# Designing a minibinder against MJ0504

The binder covers a patch of glycine-rich loops, a partly hydrophobic pocket and a charged rim on MJ0504, an uncharacterized protein from Methanocaldococcus jannaschii.

Target sequence: MKLFDYPGIQNTDETLKIAVERAKKGDIKSIVVASSTGYTAKKLLDLLEKEGLDLNVVVVTYHQGFHGEDTISMDKEVEEELKKRGAKVFRGSHALSGVERGISNKLGGYGPVQVIAETLRTFGQGVKVCYEITIMACDAGLIKAKEEVIAIGGTGRGADTAMVIKPANMNTFFNIEAREILCMPRIKKKVKEDDE

Starting binder, 80 residues: NERLRRRAEREIRRLERLLDRLEELEWENGGYGSGDSSLPDYYPEGSILDILFNAIFETDKRIRALKRAIRHNDFSEVFQ

Predicted structure:
């Protein structure tokens, strides 16, 4: 297990390298990657192509409307490129927010899904993302609950977390298993040092 | 149009510095990071984190639009 000192985009290339090295064992056939704009997804595909690996790659982007009604985070040109390169691009409701976010935005307070998300964030935002995208991909029929996947997530604009996960469907969420943590940040939040 | 291309490149550099500063402010205010490999669930509407989160998104969107204008040599949508 690799522990980065801090979260963030600077860890992206090493995170992807670690994930691809794990995939070389040949026992895992799918990678699920969070990539709202396609940045991390393009780098993953570049590395897989360089290594000659042919995997089921599922790219999970933000739901439509995340940044305002009917907005789409990933440029259409980028989405088409990823699909032409063999990836599947999935856009759907976020498993660890969903309608509960709408309730909290309207009425205030918190709900049980938010508690799950905050609990997972004690391991880092990337671990919460890896759980979430795995459930989303599984419910979309893009991976199977019985087959381990490599999940890739992060904190902000790039990847800093890679995991081996036994997936689950949303209605049986607690059947999910974190089987390996390949890398994650040790410090969960980046803070500015005063004299740097 | 070389003049418009150079203007777009200067604007991108300015916006990239702004984006870095906005991300720093998000983290200084206890945020968990916004962007490509993060699936944030929410910040409370109207909070400082919500404001920063939306500013980060709009800044990145503008950068991507400027990069597309350079790629297509068509600045009509970014400079009016």
């Amino acid at each position: 297990m690799k522990l980065f000192d801090y979260p963030g985009i600077q860890n992206t290339d090493e995170t992807l390298k670690i994930a691809v090295e794990r995939a070389k064992k040949g026992d895992i056939k799918s990678i699920v990657v969070a990539s709202s704009t396609g940045y991390t997804a393009k780098k993953l595909l570049d590395l897989l192509e360089k290594e000659g690996l042919d995997l089921n790659v599922v790219v999970v982007t933000y739901h439509q409307g995340f940044h305002g009604e009917d907005t789409i985070s990933m440029d259409k040109e980028v989405e088409e490129e990823l699909k032409k390169r063999g990836a599947k691009v999935f856009r759907g409701s976020h498993a660890l927010s969903g309608v509960e976010r709408g309730i909290s935005n309207k009425l205030g307070g918190y709900g049980p899904v938010q508690v799950i998300a905050e609990t997972l964030r004690t391991f880092g935002q990337g671990v919460k993302v890896c759980y979430e995208i795995t459930i989303m991909a599984c419910d979309a029929g893009l991976i199977k609950a019985k087959e381990e996947v490599i999940a890739i997530g992060g904190t902000g604009r790039g990847a800093d977390t890679a995991m081996v996960i036994k997936p689950a469907n949303m209605n049986t969420f607690f059947n999910i298993e974190a089987r390996e943590i390949l890398c994650m940040p040790r410090i969960k939040k980046k803070v500015k040092e005063d004299d740097e | 149009n070389e003049r418009l291309r150079r203007r777009a490149e200067r604007e991108i550099r300015r916006l990239e510095r702004l984006l870095d500063r906005l991300e720093e402010l998000e983290w200084e205010n206890g945020g968990y990071g916004s962007g490509d490999s993060s699936l944030p669930d929410y910040y409370p509407e109207g909070s400082i984190l919500d404001i920063l989160f939306n500013a980060i998104f709009e800044t990145d969107k503008r950068i991507r639009a400027l990069k597309r204008a350079i790629r297509h040599n068509d600045f009509s949508e970014v400079f009016q």

All structures and outcomes here are computed predictions, with nothing measured in a laboratory. Each candidate is compared with the working design, the best so far. Residues are the binder's unless marked as the target's.

## Candidate 1

Q: Would glutamate in place of Asp20 and tryptophan in place of Gly35 count as affinity-maturing mutations?

A: No, they erode predicted affinity. Position 20 loses its salt bridge to target Arg157. Trp35 lies against that arginine while Leu19 and Asp36 lose touch with it, suggesting that the ring displaces useful contacts.

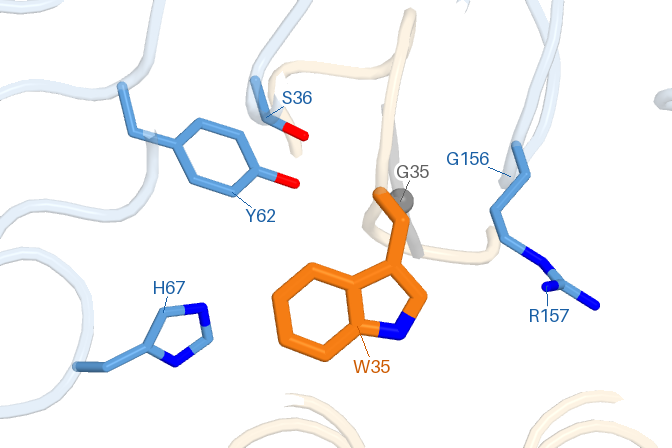
Tryptophan (new, orange) in place of Gly35 (old, gray), with target Tyr62, His67 and Arg157 (blue). Here and below, any dashes link polar atoms that lie close in one sampled model; the description keeps to bonds found in a majority of the models.

## Candidate 2

Q: Is there any binding penalty from tyrosine in place of Glu28 and arginine in place of Leu39?

A: Yes, a large predicted penalty, with no reliable pose. Glu28 is peripheral, whereas Leu39 fills the pocket lined by target Tyr62, Val129, Ile133 and Met136, which probably cannot accommodate a long, charged side chain.

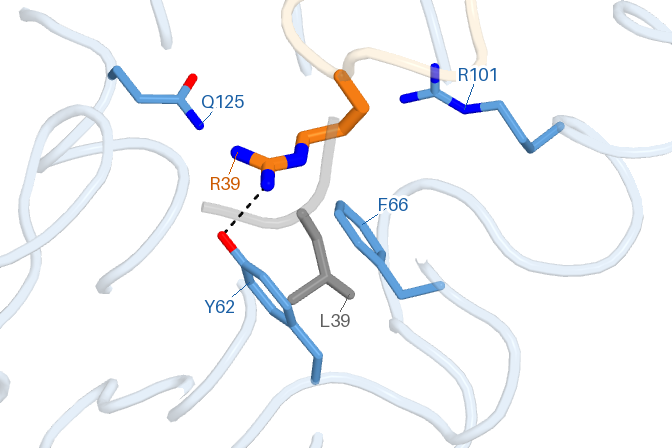
Arginine in place of Leu39, old binder overlaid on the new pose, with target Tyr62 and Phe66.

## Candidate 3

Q: Do phenylalanine in place of Trp27 and alanine in place of Asp41 leave affinity intact?

A: Yes, predicted affinity is intact. The smaller ring on the first helix still meets target Lys190. In the loop, Ala41 sheds both a salt bridge to target Arg121 and repulsion from target Glu118, which may cancel out.

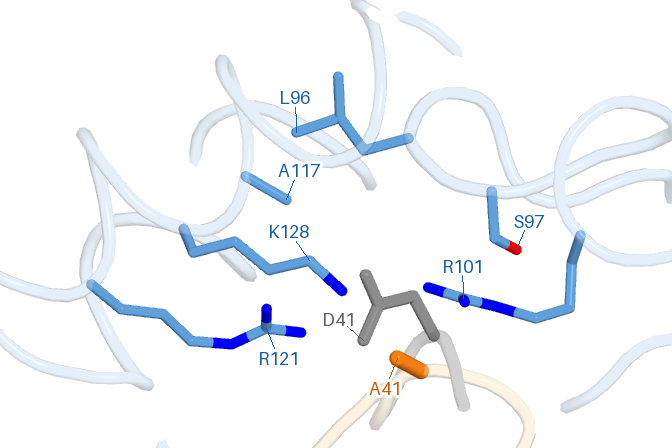
Alanine in place of Asp41, with target Arg101 and Arg121.

## Candidate 4

Q: Would aspartate in place of Trp27 and leucine in place of Arg64 mature affinity?

A: No, modelled affinity stays flat. Asp27 still rests against target Lys190. On the second helix, Leu64 keeps contact with target Thr37 but loses the salt bridge to target Asp75. Neither ring nor bridge appears essential.

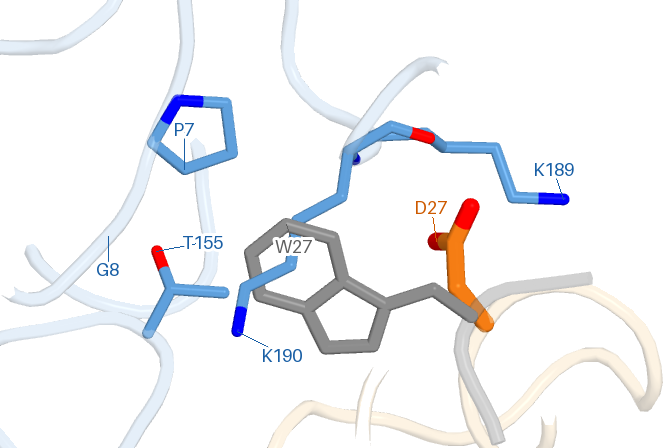
Aspartate in place of Trp27, with target Lys189 and Lys190.

## Candidate 5

Q: Any binding penalty from phenylalanine in place of Pro40 and valine in place of Asp41?

A: Yes, a predicted penalty. Position 40 keeps target Phe66 but loses target Tyr62, and Val41 cannot pair with target Arg121. Since candidate 3 tolerates losing that bridge, the missing rigidity of proline is a plausible cause.

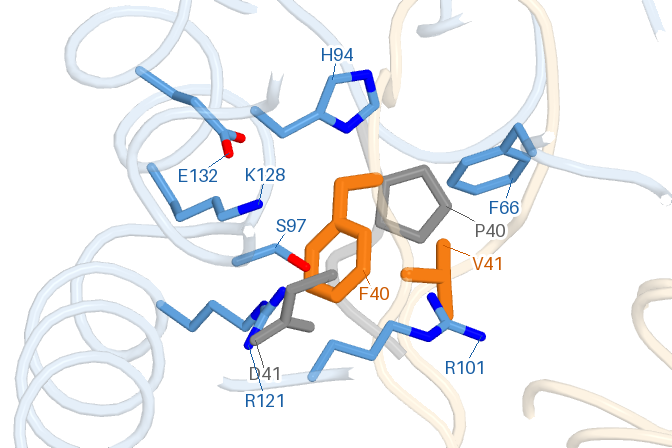
Phenylalanine and valine in place of Pro40 and Asp41, with target Phe66 and Arg101.

## Candidate 6

Q: Do glutamine in place of Glu28 and glutamate in place of Asp41 preserve affinity?

A: Yes, computed affinity holds. Gln28 only grazes the target. The longer Glu41 bridges to both target Arg101 and Arg121, but remains near the like charge of target Glu118.

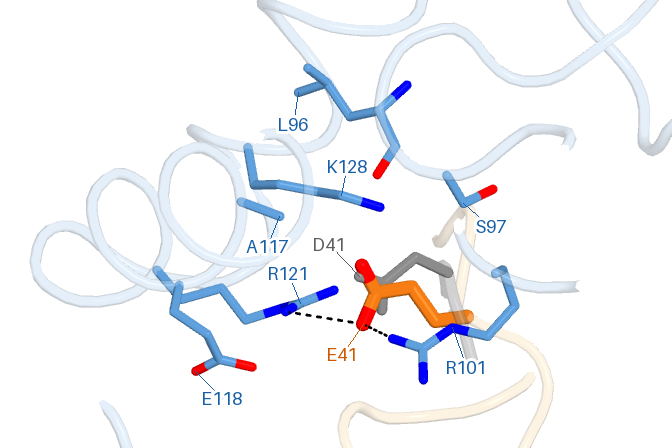
Glutamate in place of Asp41, with target Arg101, Glu118 and Arg121.

## Candidate 7

Q: Would leucine in place of Gly33 and phenylalanine in place of Asp41 be affinity-maturing?

A: No, predicted affinity erodes sharply, and the binder's placement becomes uncertain. Gly33 brushes target Thr155 and Gly156, while Asp41 faces charged residues. Hydrophobic bulk at either position could distort the loop.

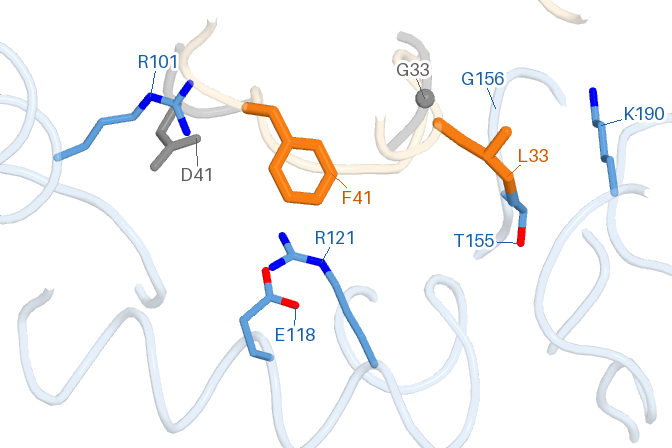
Leucine and phenylalanine in place of Gly33 and Asp41, old binder overlaid, with target Arg121 and Thr155.

## Candidate 8

Q: Is binding penalized by asparagine in place of Leu39 and leucine in place of Tyr43?

A: Yes, heavily in the prediction, which finds no convincing pose. Tyr43 only skims target Asn105, so suspicion falls on putting a polar amide into leucine's pocket.

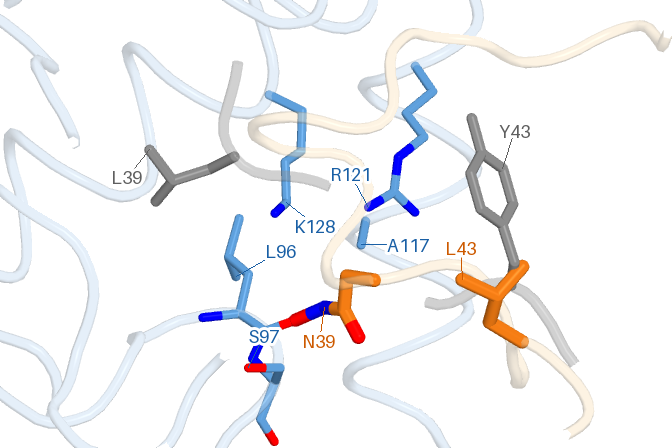
Asparagine and leucine in place of Leu39 and Tyr43, old binder overlaid, with target Arg121 and Lys128.

## Candidate 9

Q: Do serine in place of Gly35 and tyrosine in place of Phe57 leave affinity intact?

A: No, predicted affinity drops. Tyr57 retains target His67 and Ser35 reaches target Arg157, but Asp36 loses hydrogen bonds to target Ser36 and Tyr39. As in candidate 1, replacing glycine may unsettle its neighbor.

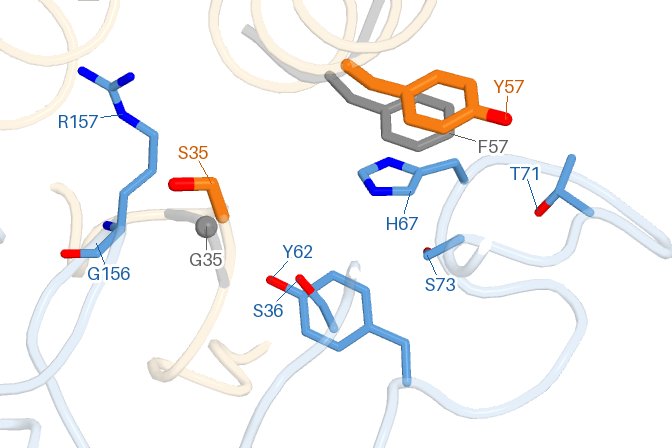
Serine and tyrosine in place of Gly35 and Phe57, with target His67 and Arg157.

## Candidate 10

Q: Would asparagine in place of Phe57 and tyrosine in place of Arg68 mature affinity?

A: No, they erode modelled affinity. Asn57 hydrogen-bonds to target His67 but offers it no ring, and Tyr68 trades a salt bridge with target Asp75 for contact with target Glu77. Either loss could be responsible.

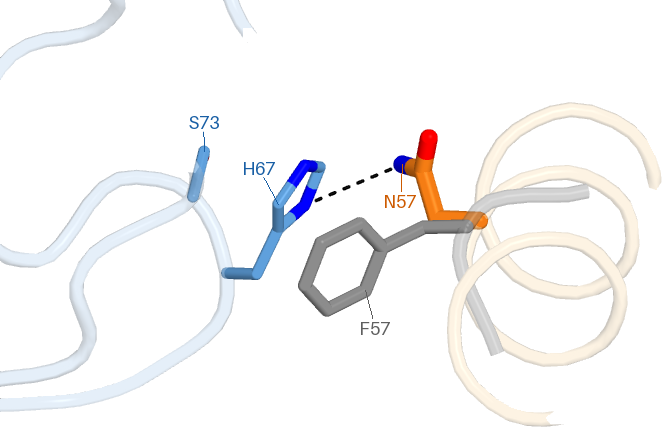
Asparagine in place of Phe57, with target His67 and Ser73.

## Candidate 11

Q: Any binding penalty from phenylalanine in place of Trp27 and asparagine in place of Ser37?

A: Yes, a computed penalty. Phe27, tolerated earlier, still meets target Lys190. Asn37 keeps its backbone bonds to target Gly154 and Gly156, but Asp36 loses target Ser35, suggesting crowding by the larger side chain.

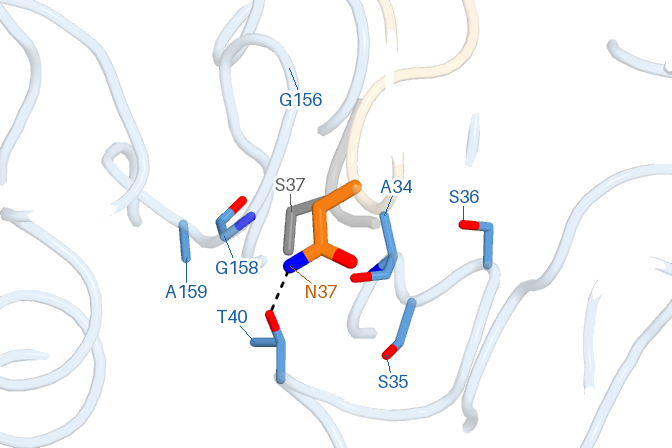
Asparagine in place of Ser37, with target Ala34, Thr40 and Gly158.

## Candidate 12

Q: Do methionine in place of Leu39 and histidine in place of Phe57 preserve affinity?

A: Yes, expected affinity is about the same. Hydrophobic Met39 reaches most of leucine's pocket partners, and His57 keeps a ring against target His67 while adding a hydrogen bond.

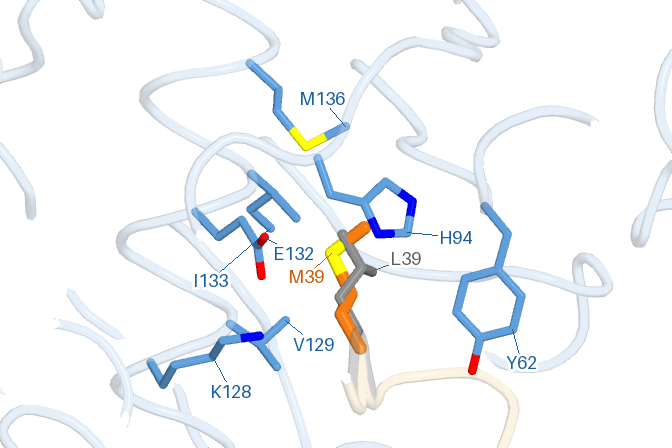
Methionine in place of Leu39, with target Tyr62, Val129 and Met136.

## Candidate 13

Q: Would threonine in place of both Asp36 and Ser38 count as affinity-maturing?

A: No, it erodes predicted affinity. The Asp36 carboxylate gathers hydrogen bonds along target Ser35 to Thr40, a network threonine does not reproduce. Thr38 moves from target Gln125 toward target Val60, and Ser37 loses bonds too, suggesting a shifted loop.

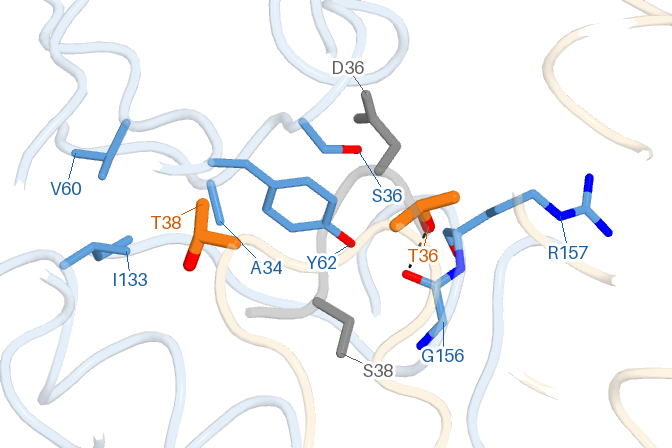
Threonine in place of Asp36 and Ser38, with target Ser36, Val60 and Gly156.

## Candidate 14

Q: Is there a binding penalty from tyrosine in place of Ser34 and asparagine in place of Ser37?

A: Yes, a large predicted one, with no dependable pose. Ser34 lies lightly against target Gly156 and Arg157. Candidate 11 still docks with Asn37, so the bulky tyrosine, or the combination, probably does the further damage.

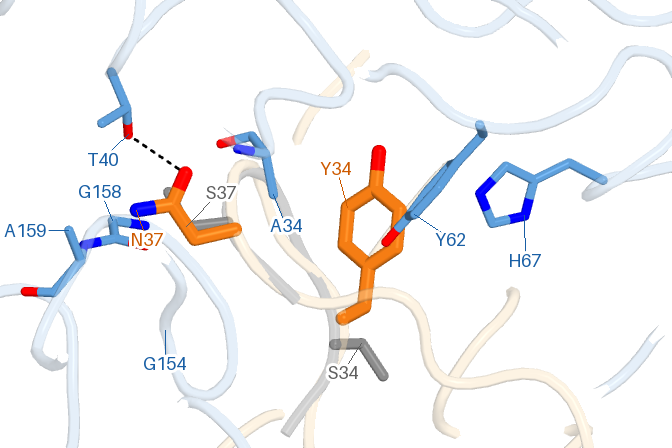
Tyrosine and asparagine in place of Ser34 and Ser37, with target Thr40 and Tyr62.

## Candidate 15

Q: Do alanine in place of Ser37 and histidine in place of Asn54 leave affinity unchanged?

A: No, predicted affinity actually increases, and this replaces the starting binder as the working design. Ala37 gives up hydrogen bonds to target Ala34 and Thr40 but keeps its backbone bonds to target Gly154 and Gly156. A methyl may suit this cramped site better, though His54, which makes no lasting contact, could contribute.

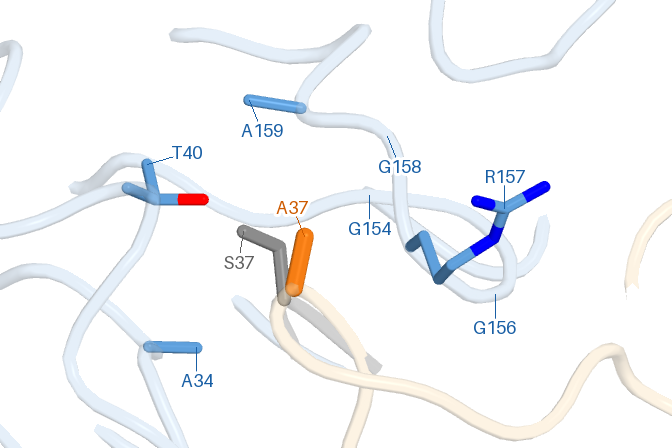
Alanine in place of Ser37, with target Gly154, Gly156 and Ala159.

## Candidate 16

Q: Would glutamine in place of Trp27 and arginine in place of Ser38 mature affinity?

A: No, modelled affinity falls steeply, leaving no trustworthy pose. Position 27 has tolerated polarity before. Ser38 fits against target Gly156 and bonds to target Gln125, where arginine is probably too large.

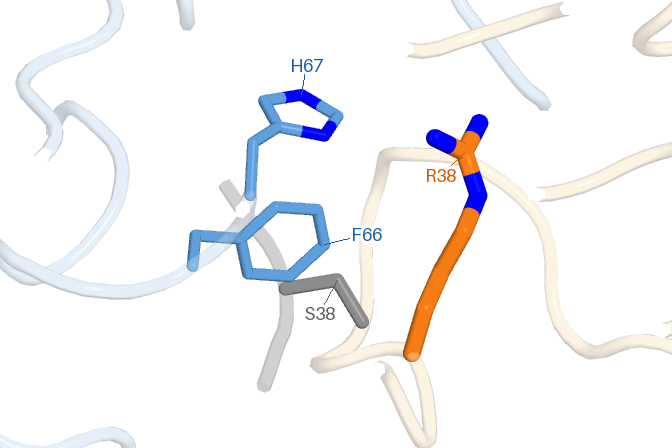
Arginine in place of Ser38, old binder overlaid, with target Phe66 and His67.

## Candidate 17

Q: Any binding penalty from phenylalanine in place of Trp27 and alanine in place of Asp41 in this working design?

A: None is predicted, and no bonus either. Phe27 keeps target Thr155 and Lys190. Ala41 forfeits salt bridges to target Arg101, Arg121 and Lys128, perhaps offset by relief from target Glu118.

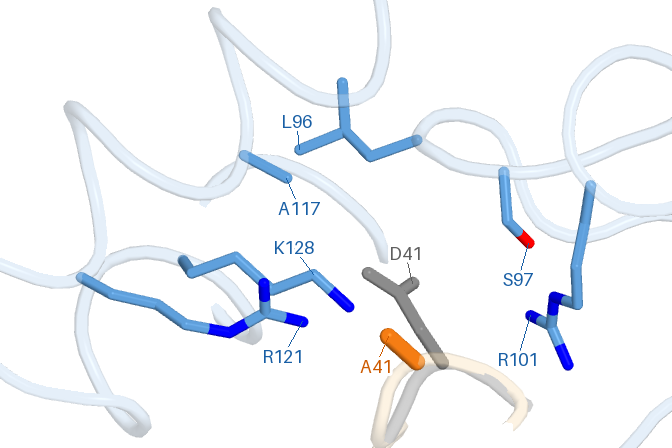
Alanine in place of Asp41, with target Arg101, Arg121 and Lys128.

## Candidate 18

Q: Do phenylalanine in place of Trp27 and glutamine in place of Phe53 leave affinity unchanged?

A: No, predicted affinity rises slightly, and both mutations are kept. Phe27 loses tryptophan's hydrogen bond to the target Lys190 backbone, while Gln53 keeps target Phe66 but loses target His67. These contacts do not explain the gain.

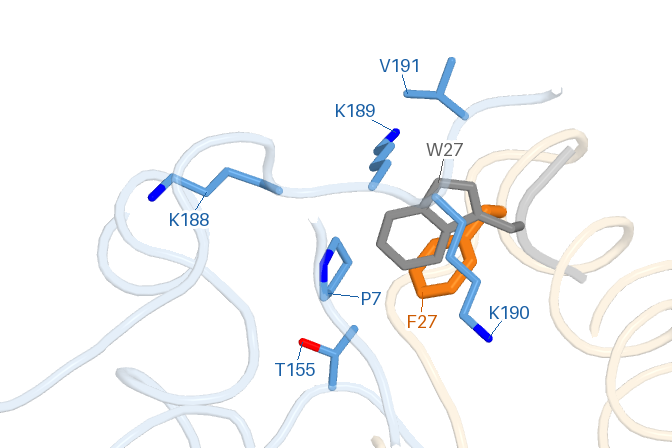
Phenylalanine in place of Trp27, with target Thr155 and Lys190.

## Candidate 19

Q: Any binding penalty from alanine in place of Asp41 and asparagine in place of Asp50?

A: None; the prediction is a bonus, and both are kept. Ala41 again sheds salt bridges and repulsion, and position 50 has no stable target contact before or after. Earlier pairs containing Ala41 are neutral, so Asn50 or the changed background may matter, but the contacts do not show how.

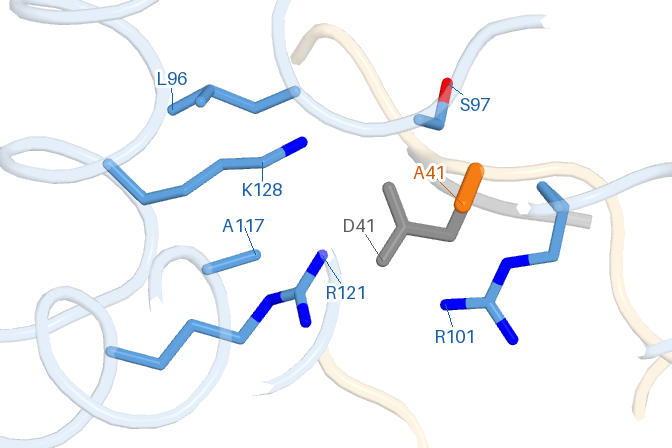
Alanine in place of Asp41, with target Arg101, Arg121 and Lys128.

## What the target wants

Candidate 19 is the best design, with far better predicted binding than the start. It carries Phe27, Ala37, Ala41, Asn50, Gln53 and His54.

Final sequence: NERLRRRAEREIRRLERLLDRLEELEFENGGYGSGDASLPAYYPEGSILNILQHAIFETDKRIRALKRAIRHNDFSEVFQ

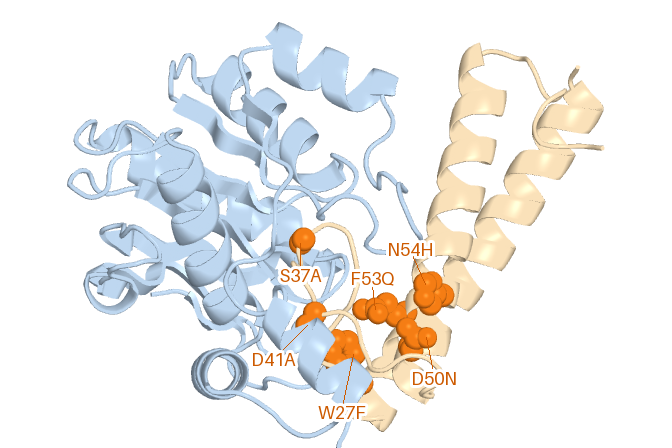
The final complex, target pale blue and binder pale orange, with mutated side chains as orange spheres.

The predictions favor an interface carried by the binder's loop: aspartate at 36 to bond along target Ser35 to Thr40, small residues at 37 and 38 beside target Gly156, and leucine or methionine at 39 in the pocket. Gly35 and Pro40 appear to maintain the loop's shape.

On the helices, they favor keeping Asp20 near target Arg157, a ring at 57 against target His67, and Arg68 near target Asp75. Position 27 is permissive, and 41 needs no charge.

Because mutations come in pairs, individual preferences remain inferences. The predictions most strongly disfavor designs with a polar or charged residue at 39, or bulky additions at 33, 34 or 38.